# A nanobody against a type II secretion system F family protein

The target is a type II secretion system F family protein from Pseudomonadota, possibly a single domain of it: SQLRARGLTPITVDPLAGAGLAQRSGRSMFVRRLSTQEQALFTRQLASLIVSGLPLDEALGALADQAERQYVHELLAGIRAEVMGGSSLSVALAQHPKDFPDIYRALVSAGEHSGNLGVVLERLATYIETRNALTS

The starting binder is a nanobody (VHH): EVQLVESGGGLVQPGGSLRLSCAASGGTISNDVMGWFRQAPGKEREFVAAILIYAGITAYADSVKGRFTISADNSKNTAYLQMNSLKPEDTAVYYCAKFIGGPDFDWGQGTLVTVSS

Backbone model:
């Protein structure tokens, strides 16, 4: 849970203030794990590309190239490398269990085996986005 | 916050069946990602089954595929794990969980299943 009622940065900051916004940048640059927001964004963006028909390795490359944090870039590049080496997405994600828990990976695997990966990713993205919005 | 309470555990002979229930309160589960995990003595908690309730999509650990079925009944705000053809290696405390996003889950307190002759 969060106790940071006002999460403001100052000023002359003027910043912003905003409670939740003020904490988004500095500290997360050192965290070697996806935030929930980053997990949601990855899931949504990958879903969109897969539904559009882009091959998985190309989708992962595009997302890695656009990643804002170096950790996210390295993570997605590593996942892409596994997929290019012949691993399924779920197997590649298993190398990063802190970022993609068992339940996430199991649902992805079910989608891969049934030919419904895009649908699974779309529904996971919607769910994670909804939960993330409720906590911000 | 959703509160999760498991029930239905007990002692059963090999080859038998049990149905576990996970009753949720403090929120509905109709749009949730729910799962079951288990922890045998001296082992780490392991994934058993998941359901994306909104879409009806299910997934299973390889060790339970074909024997266990996860489901949900939205009218009762309850998820279920039907366990058939039980084996001694299925003996564990079974936990219901709600995936929250990121690495986070809400957990129930567990229900013991013992499979023994």
């Amino acid at each position: 849970s969060q106790l940071r009622a006002r999460g403001l940065t100052p000023i002359t900051v003027d910043p912003l203030a905003g409670a939740g916004l003020a904490q988004r940048s500095g500290r997360s640059m050192f965290v070697r794990r996806l935030s929930t927001q980053e997990q949601a964004l990855f899931t949504r963006q990958l879903a969109s590309l897969i539904v559009s028909g882009l091959p998985l390795d190309e989708a992962l490359g595009a997302l890695a190239d656009q990643a804002e944090r170096q950790y996210v870039h390295e993570l997605l590049a590593g996942i892409r490398a596994e997929v290019m080496g012949g691993s399924s997405l779920s197997v590649a994600l298993a190398q990063h269990p802190k970022d993609f828990p068992d339940i996430y990976r199991a649902l992805v695997s079910a989608g891969e085996h049934s030919g419904n990966l895009g649908v699974v990713l779309e529904r996971l993205a919607t769910y994670i986005e909804t939960r993330n919005a409720l906590t911000s | 916050e959703v509160q999760l309470v498991e029930s239905g555990g007990g002692l059963v002979q090999p080859g038998g069946s049990l149905r576990l229930s996970c009753a949720a309160s403090g929120g509905t589960i109709s749009n949730d990602v729910m799962g079951w995990f288990r922890q045998a003595p001296g082992k780490e908690r392991e994934f058993v089954a998941a359901i994306l309730i909104y879409a009806g999509i299910t997934a299973y650990a390889d060790s339970v595929k074909g024997r266990f079925t996860i489901s949900a009944d939205n009218s009762k705000n309850t998820a279920y794990l039907q366990m058939n053809s039980l084996k001694p290696e299925d003996t564990a405390v079974y936990y219901c969980a709600k995936f929250i996003g990121g690495p986070d889950f809400d957990w129930g307190q567990g229900t013991l299943v013992t499979v023994s002759s």

The site is mostly helical. Target residues Ile103, Tyr104, Ala106, Leu107, Val120, Leu124, Tyr127 and Ile128 offer a largely nonpolar surface, accompanied by the polar Gln39, Arg123 and Arg131. Numbering is sequential along each chain and follows no antibody scheme.

All structures and outcomes here are computed predictions, untested by experiment. Each variant is made from, and compared with, the best design so far, called the parent.

## 1. D32Y and G35D

The D32Y/G35D variant is predicted to bind far worse and is dropped. In the parent's CDR1, Asp32 rests against target Tyr127 and Gly35 grazes target Ile103. The variant cannot be placed reliably. A carboxylate beside nonpolar Ile103 is a plausible liability, but the two mutations are not separated.

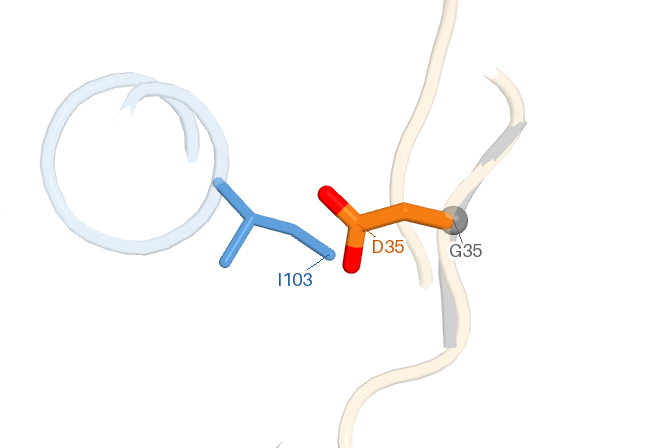
G35D laid onto the parent's pose near target Ile103, with the old side chain gray, the new one orange and target residues blue. Each close-up shows one of several predicted models, with close polar atoms joined by dashes; the text goes by what most predictions agree on, which may be fewer bonds.

## 2. L52F

When L52F is introduced, predicted binding improves, and the variant becomes the parent. In CDR2, Leu52 contacts target Leu107 and Arg123; phenylalanine keeps both and also reaches Leu124 and Tyr127. Binder Asp32 gains a salt bridge to target Arg131, and binder Val33 a backbone hydrogen bond to Tyr127, while a few packing contacts lapse. The ring's wider reach and these adjustments probably together explain the gain in this setting.

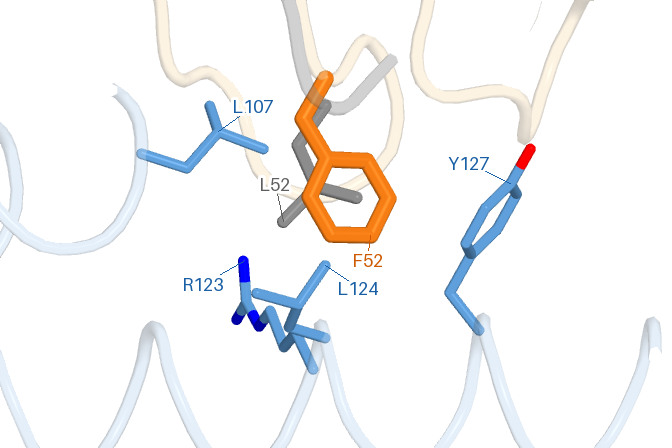
L52F with target Leu107, Arg123, Leu124 and Tyr127.

## 3. G101T

The mutation G101T is made in CDR3. The predicted outcome is a steep decline, so the parent stands. Gly101 only brushes target Thr36, Gln39 and Ile128, whereas threonine presses against Thr36, Ile128 and Arg131. Binder Phe99 meanwhile trades its contact with Ile128 for one with target Tyr127, suggesting that a branched side chain crowds this part of the loop.

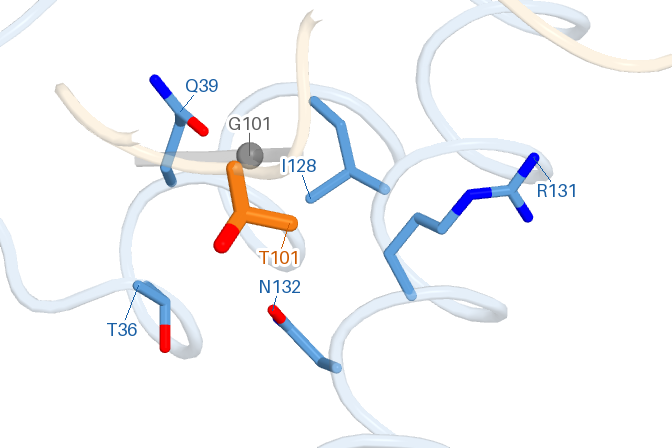
G101T with target Thr36, Gln39, Ile128 and Arg131.

## 4. V33W, F52Q and G102S

Variant V33W/F52Q/G102S behaves as a severely compromised binder in the prediction and is discarded. In the parent, Val33 contacts target Ile103, Leu107 and Tyr127, Phe52 shares the last two, and Gly102 makes a backbone hydrogen bond to target Gln39. No dependable pose emerges for the variant. Bulk at 33, polarity at 52 or the loss of glycine could each be responsible.

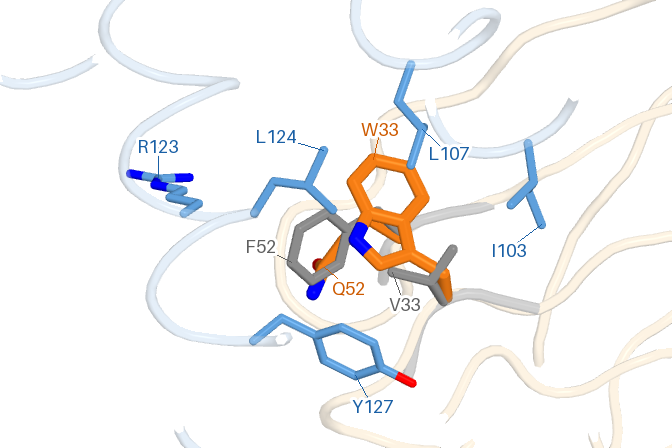
V33W and F52Q laid onto the parent's pose, with target Ile103, Leu107, Arg123, Leu124 and Tyr127.

## 5. K98R and G102D

The K98R/G102D variant is expected to bind much worse and is rejected. Binder Lys98 lies near the like charge of target Arg131; its arginine replacement only skims target Tyr127. Binder Asp102 finds no lasting contact where glycine bonded to target Gln39, and binder Phe99 leaves target Ile128. These losses in CDR3 may explain the decline, though neither mutation is isolated.

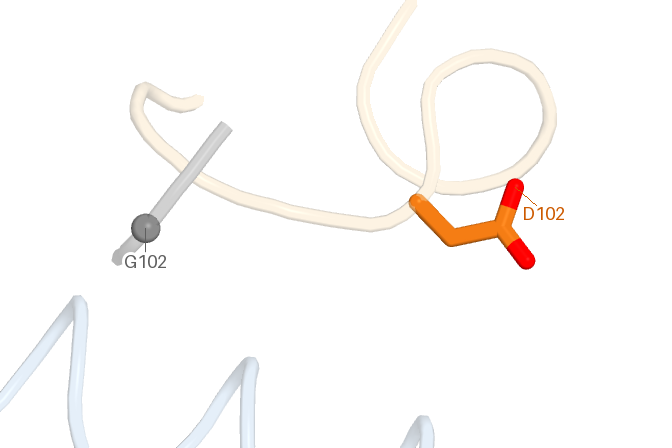
G102D with the parent laid onto the new pose and no target residue close enough to draw.

## 6. F99H

When F99H is introduced, predicted binding is greatly weakened, and phenylalanine stays. This CDR3 residue sits against target Ile103, Tyr104 and Ile128 and makes a backbone hydrogen bond to Tyr127. With histidine, the binder's placement is uncertain. The smaller, more polar ring presumably covers this nonpolar surface poorly and costs more to remove from water.

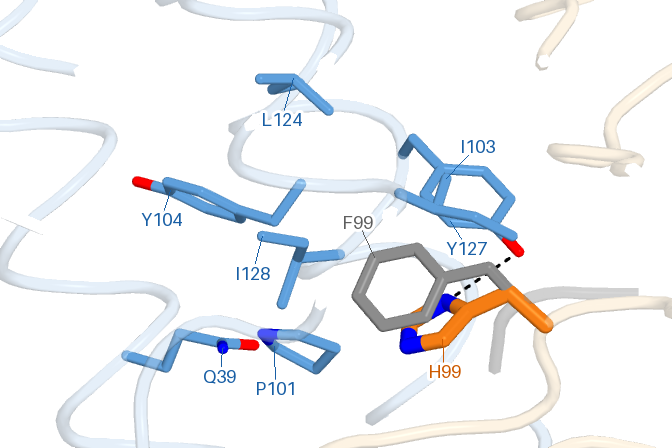
F99H with target Ile103, Tyr104, Tyr127 and Ile128.

## 7. D32L and G102H

Two mutations are made, D32L and G102H. The computed outcome is a sharp decline, and neither is kept. Leucine cannot form the salt bridge from binder Asp32 to target Arg131, and histidine adds bulk where binder Gly102 bonds to target Gln39. Either could matter, but there is no trustworthy pose to inspect.

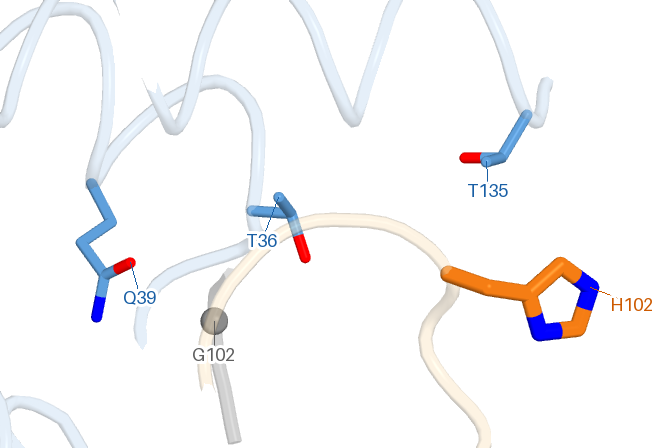
G102H laid onto the parent's pose, with target Thr36, Gln39 and Thr135.

## 8. V33I and F99W

Variant V33I/F99W is modelled as an improved binder and becomes the parent. Binder Ile33 retains valine's contacts with target Ile103, Leu107 and Tyr127. Binder Trp99 keeps target Ile103, Tyr104 and Ile128 and adds packing against Tyr127. Both backbone hydrogen bonds to Tyr127 survive. The larger hydrophobic side chains probably fill the interface more completely, although the gain belongs to the pair.

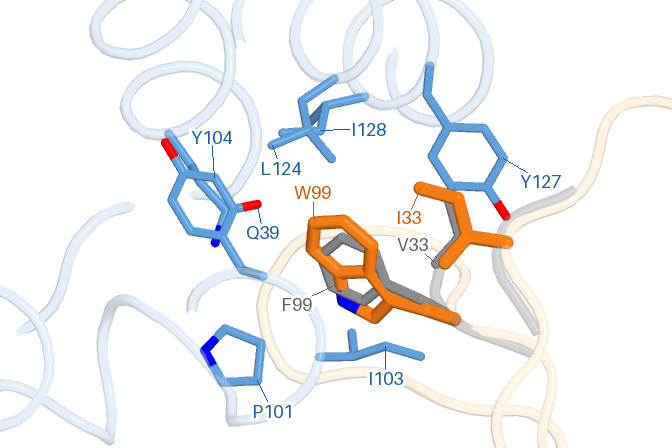
F99W and V33I with target Ile103, Tyr104, Leu124, Tyr127 and Ile128.

## 9. I57L, W99F and G101P

The I57L/W99F/G101P variant is predicted to bind worse and is set aside. In CDR2, Leu57 keeps isoleucine's contact with target Val120 but loses Leu107. Binder residue 99 gives up target Tyr104 and Ile128 and gains target Pro101. The new proline lies against target Tyr127, Ile128 and Arg131, and binder Gly102 loses its bond to target Gln39. As with threonine, a larger residue at 101 may draw residue 99 off Ile128, though the other mutations cloud that reading.

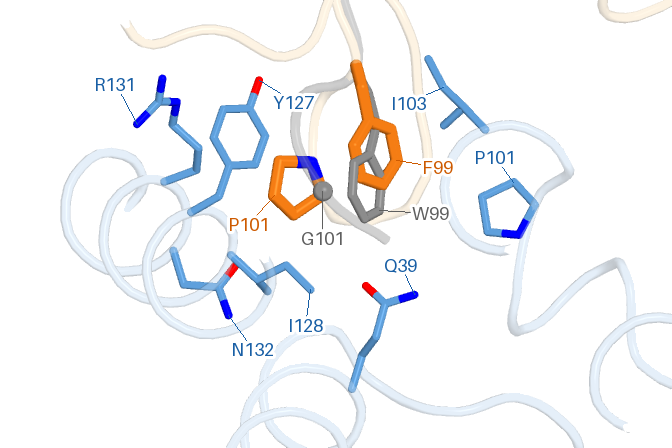
W99F and G101P with target Gln39, Pro101, Ile103, Tyr127, Ile128 and Arg131.

## 10. Y54S, I100L and P103G

When Y54S, I100L and P103G are introduced, predicted binding improves, and all three pass into the parent. In CDR2, Tyr54 merely grazes target Arg123, whereas serine forms a hydrogen bond with it. The CDR3 positions remain peripheral, with Leu100 near target Arg131 and Gly103 near target Arg33 and Pro101. The new bond is an attractive explanation, but its contribution is not isolated.

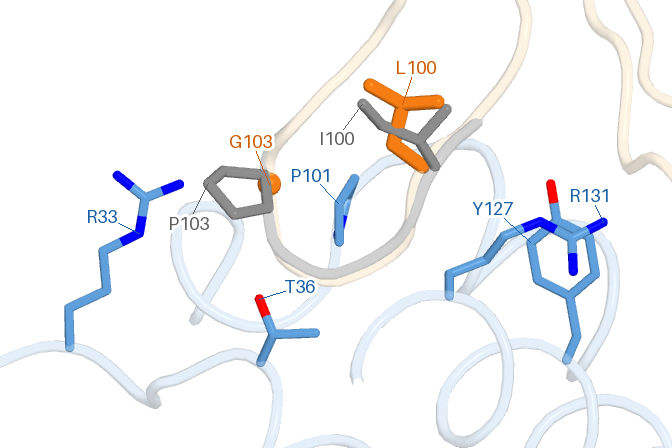
P103G and I100L with target Arg33, Thr36, Pro101, Tyr127 and Arg131.

## 11. A50Y

The mutation A50Y is made in CDR2. Predicted binding falls steeply, and alanine is retained. Ala50 contacts target Ile103; tyrosine adds target Asp102 and Ala106 and a hydrogen bond to the Ile103 backbone. However, binder Phe47 loses Ile103, binder Phe52 loses target Leu124, and binder Asn31 loses a backbone hydrogen bond to target Arg131. The large ring appears to win its contacts by unseating the rest of the interface.

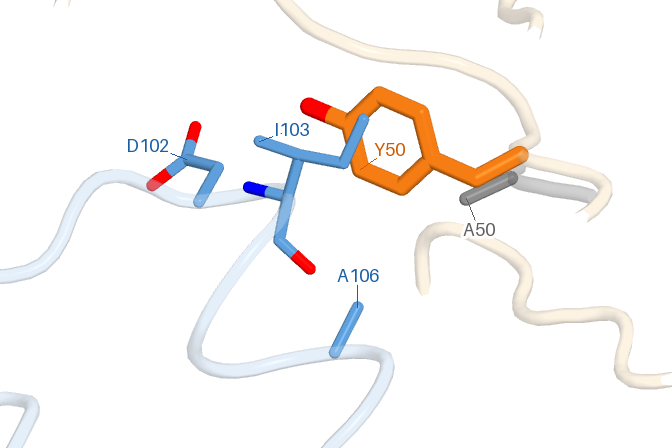
A50Y with target Asp102, Ile103 and Ala106.

## 12. F52Y, T58R and G103L

Variant F52Y/T58R/G103L is computed to be about equivalent to the parent, which stays. Binder Tyr52 forms a hydrogen bond to the backbone of target Arg123 but gives up Leu124. Binder residue 58 still scarcely reaches target Ala110, while the new leucine makes firmer contact than glycine, meeting target Lys98 and Pro101. These effects may be small or may cancel.

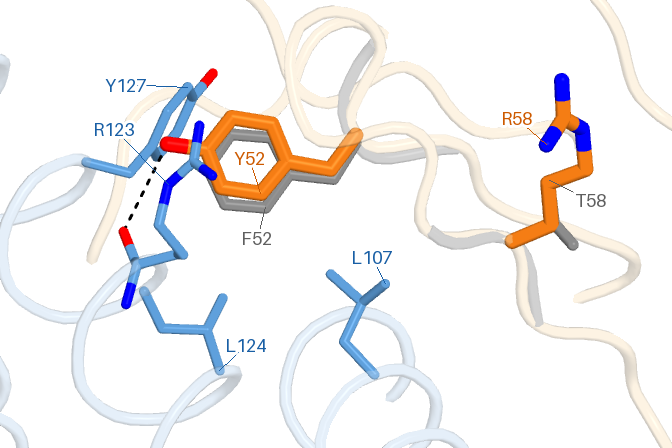
F52Y and T58R with target Leu107, Arg123, Leu124 and Tyr127.

## 13. D32S and L100G

The D32S/L100G variant brings no predicted gain or loss and is not adopted. Serine forfeits the salt bridge to target Arg131, and both new residues only brush target Tyr127 and Arg131. Elsewhere, binder Ala55 and Ile57 gain contacts with target Arg123 and Val120, respectively. The salt bridge seems either modest in value or readily compensated.

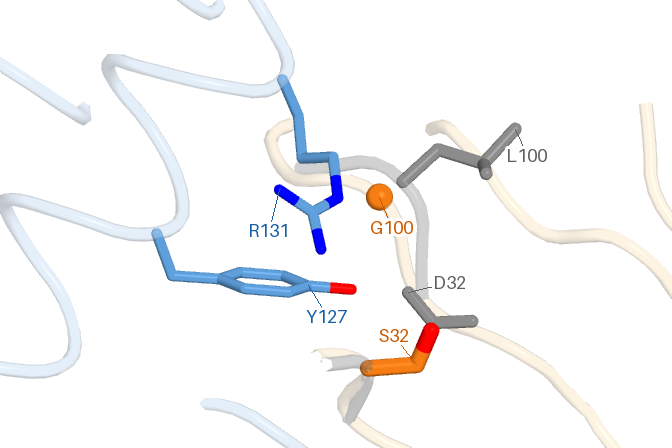
D32S and L100G with target Tyr127 and Arg131.

## 14. G103D

When G103D is introduced, predicted binding is essentially unchanged, and the parent is kept. Like glycine, the aspartate makes only glancing contact with target Arg33 and Pro101, and it also approaches target Lys98. It forms no salt bridge with either basic residue, so nearby opposite charge appears insufficient to help.

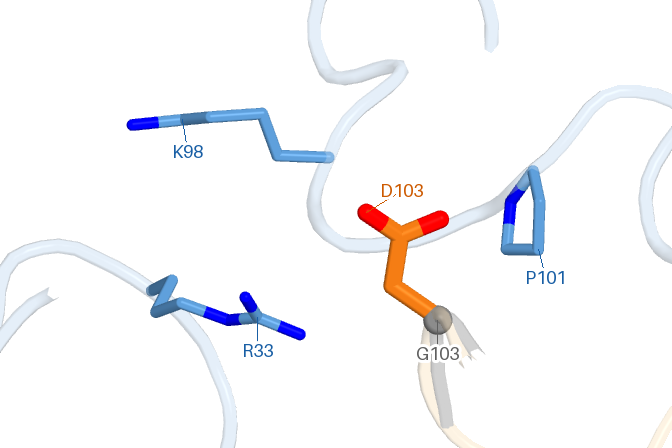
G103D with target Arg33, Lys98 and Pro101.

## 15. I33E and A59W

The binder receives I33E and A59W. The expected outcome is a large decline, and both are dropped. In the parent, Ile33 meets target Ile103, Leu107 and Tyr127, while Ala59 in CDR2 fits against target Ala106 and Leu107. The variant finds no convincing pose. A buried charge at 33 and overcrowding at 59 are both plausible causes.

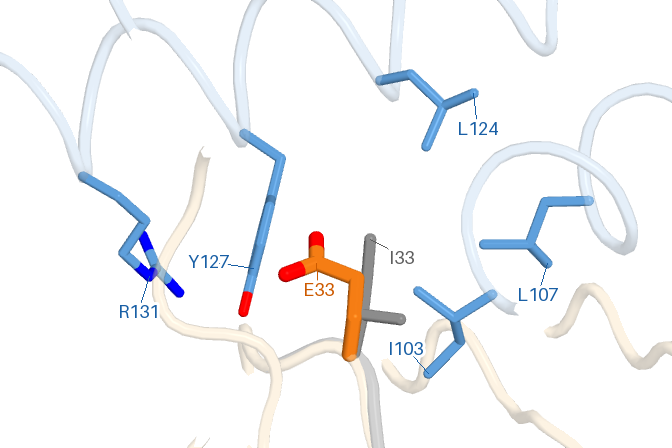
I33E laid onto the parent's pose, with target Ile103, Leu107, Leu124, Tyr127 and Arg131.

## 16. N31T, F52V and G101A

Variant N31T/F52V/G101A behaves much like the parent in the prediction and does not replace it. Binder Val52 contacts target Leu107 in place of Arg123, Leu124 and Tyr127. Binder Thr31 lacks asparagine's backbone hydrogen bond to target Arg131, and CDR1 also loses its salt bridge and its bond to Tyr127.

In return, binder Ala101 reaches target Ile128 and Arg131 without dislodging binder Trp99, and binder Ala50, Ala55 and Ile57 find new contacts. Repacking may offset the losses, so a ring at 52 seems dispensable in this combination.

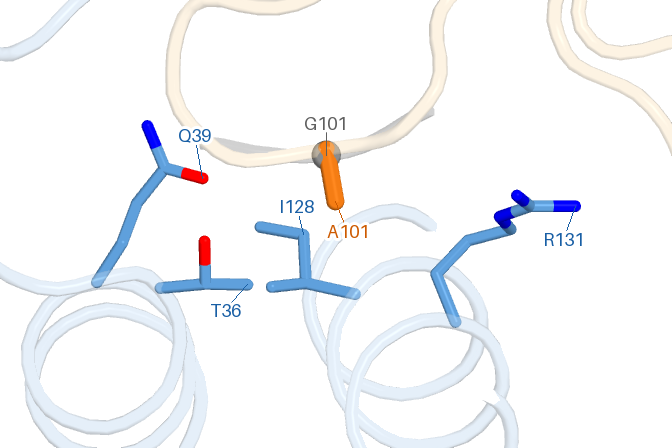
G101A with target Thr36, Gln39, Ile128 and Arg131.

## 17. G103P

The G103P variant is predicted to bind about as well as the parent, so glycine stays. The restored proline lightly touches target Arg33 and Thr36, much as glycine does Arg33 and Pro101. This reversal suggests that the gain in variant 10 comes mainly from Y54S, I100L or both.

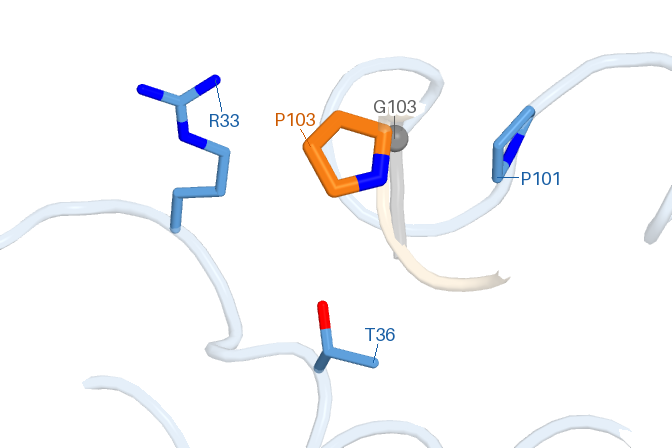
G103P with target Arg33, Thr36 and Pro101.

## The resulting design

The best design overall is variant 10: EVQLVESGGGLVQPGGSLRLSCAASGGTISNDIMGWFRQAPGKEREFVAAIFISAGITAYADSVKGRFTISADNSKNTAYLQMNSLKPEDTAVYYCAKWLGGGDFDWGQGTLVTVSS

It carries V33I, L52F, Y54S, F99W, I100L and P103G. It is predicted to bind far better than the starting nanobody, and its interface is modelled with confidence.

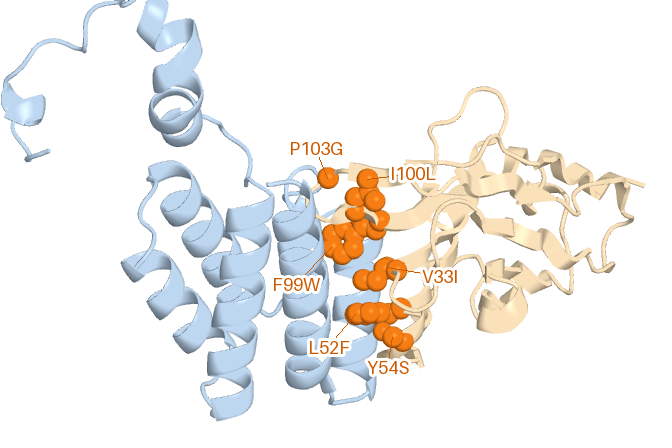
The final complex, with the target pale blue, the binder pale orange and side chains that differ from the start as orange spheres.

## What the target wants from a binder

The predictions favor a closely fitted hydrophobic cover over target Ile103, Tyr104, Leu107, Tyr127 and Ile128. On the binder, this means a large, mostly nonpolar aromatic at 99 and a branched aliphatic at 33, with tryptophan and isoleucine the best pair tried. Binder Phe47 and Phe105 also contact Ile103 but are never varied. At 52, phenylalanine outperforms leucine, although tyrosine and valine are tolerated alongside other mutations.

Around this core, the favored designs keep binder residues small: alanine at 50 and 59, glycine or perhaps alanine at 101, glycine at 102 bonding to target Gln39, and serine at 54 bonding to target Arg123. Binder position 103 is permissive, and the salt bridge from Asp32 appears replaceable.

The clearest things to avoid are histidine at 99, tyrosine at 50 and threonine at 101, each strongly disfavored on its own. Charge at 33 or 35, tryptophan at 33 or 59, and replacement of Gly102 are suspect, though seen only in combinations. Added contacts are not expected to help when the side chain making them unseats the aromatic core.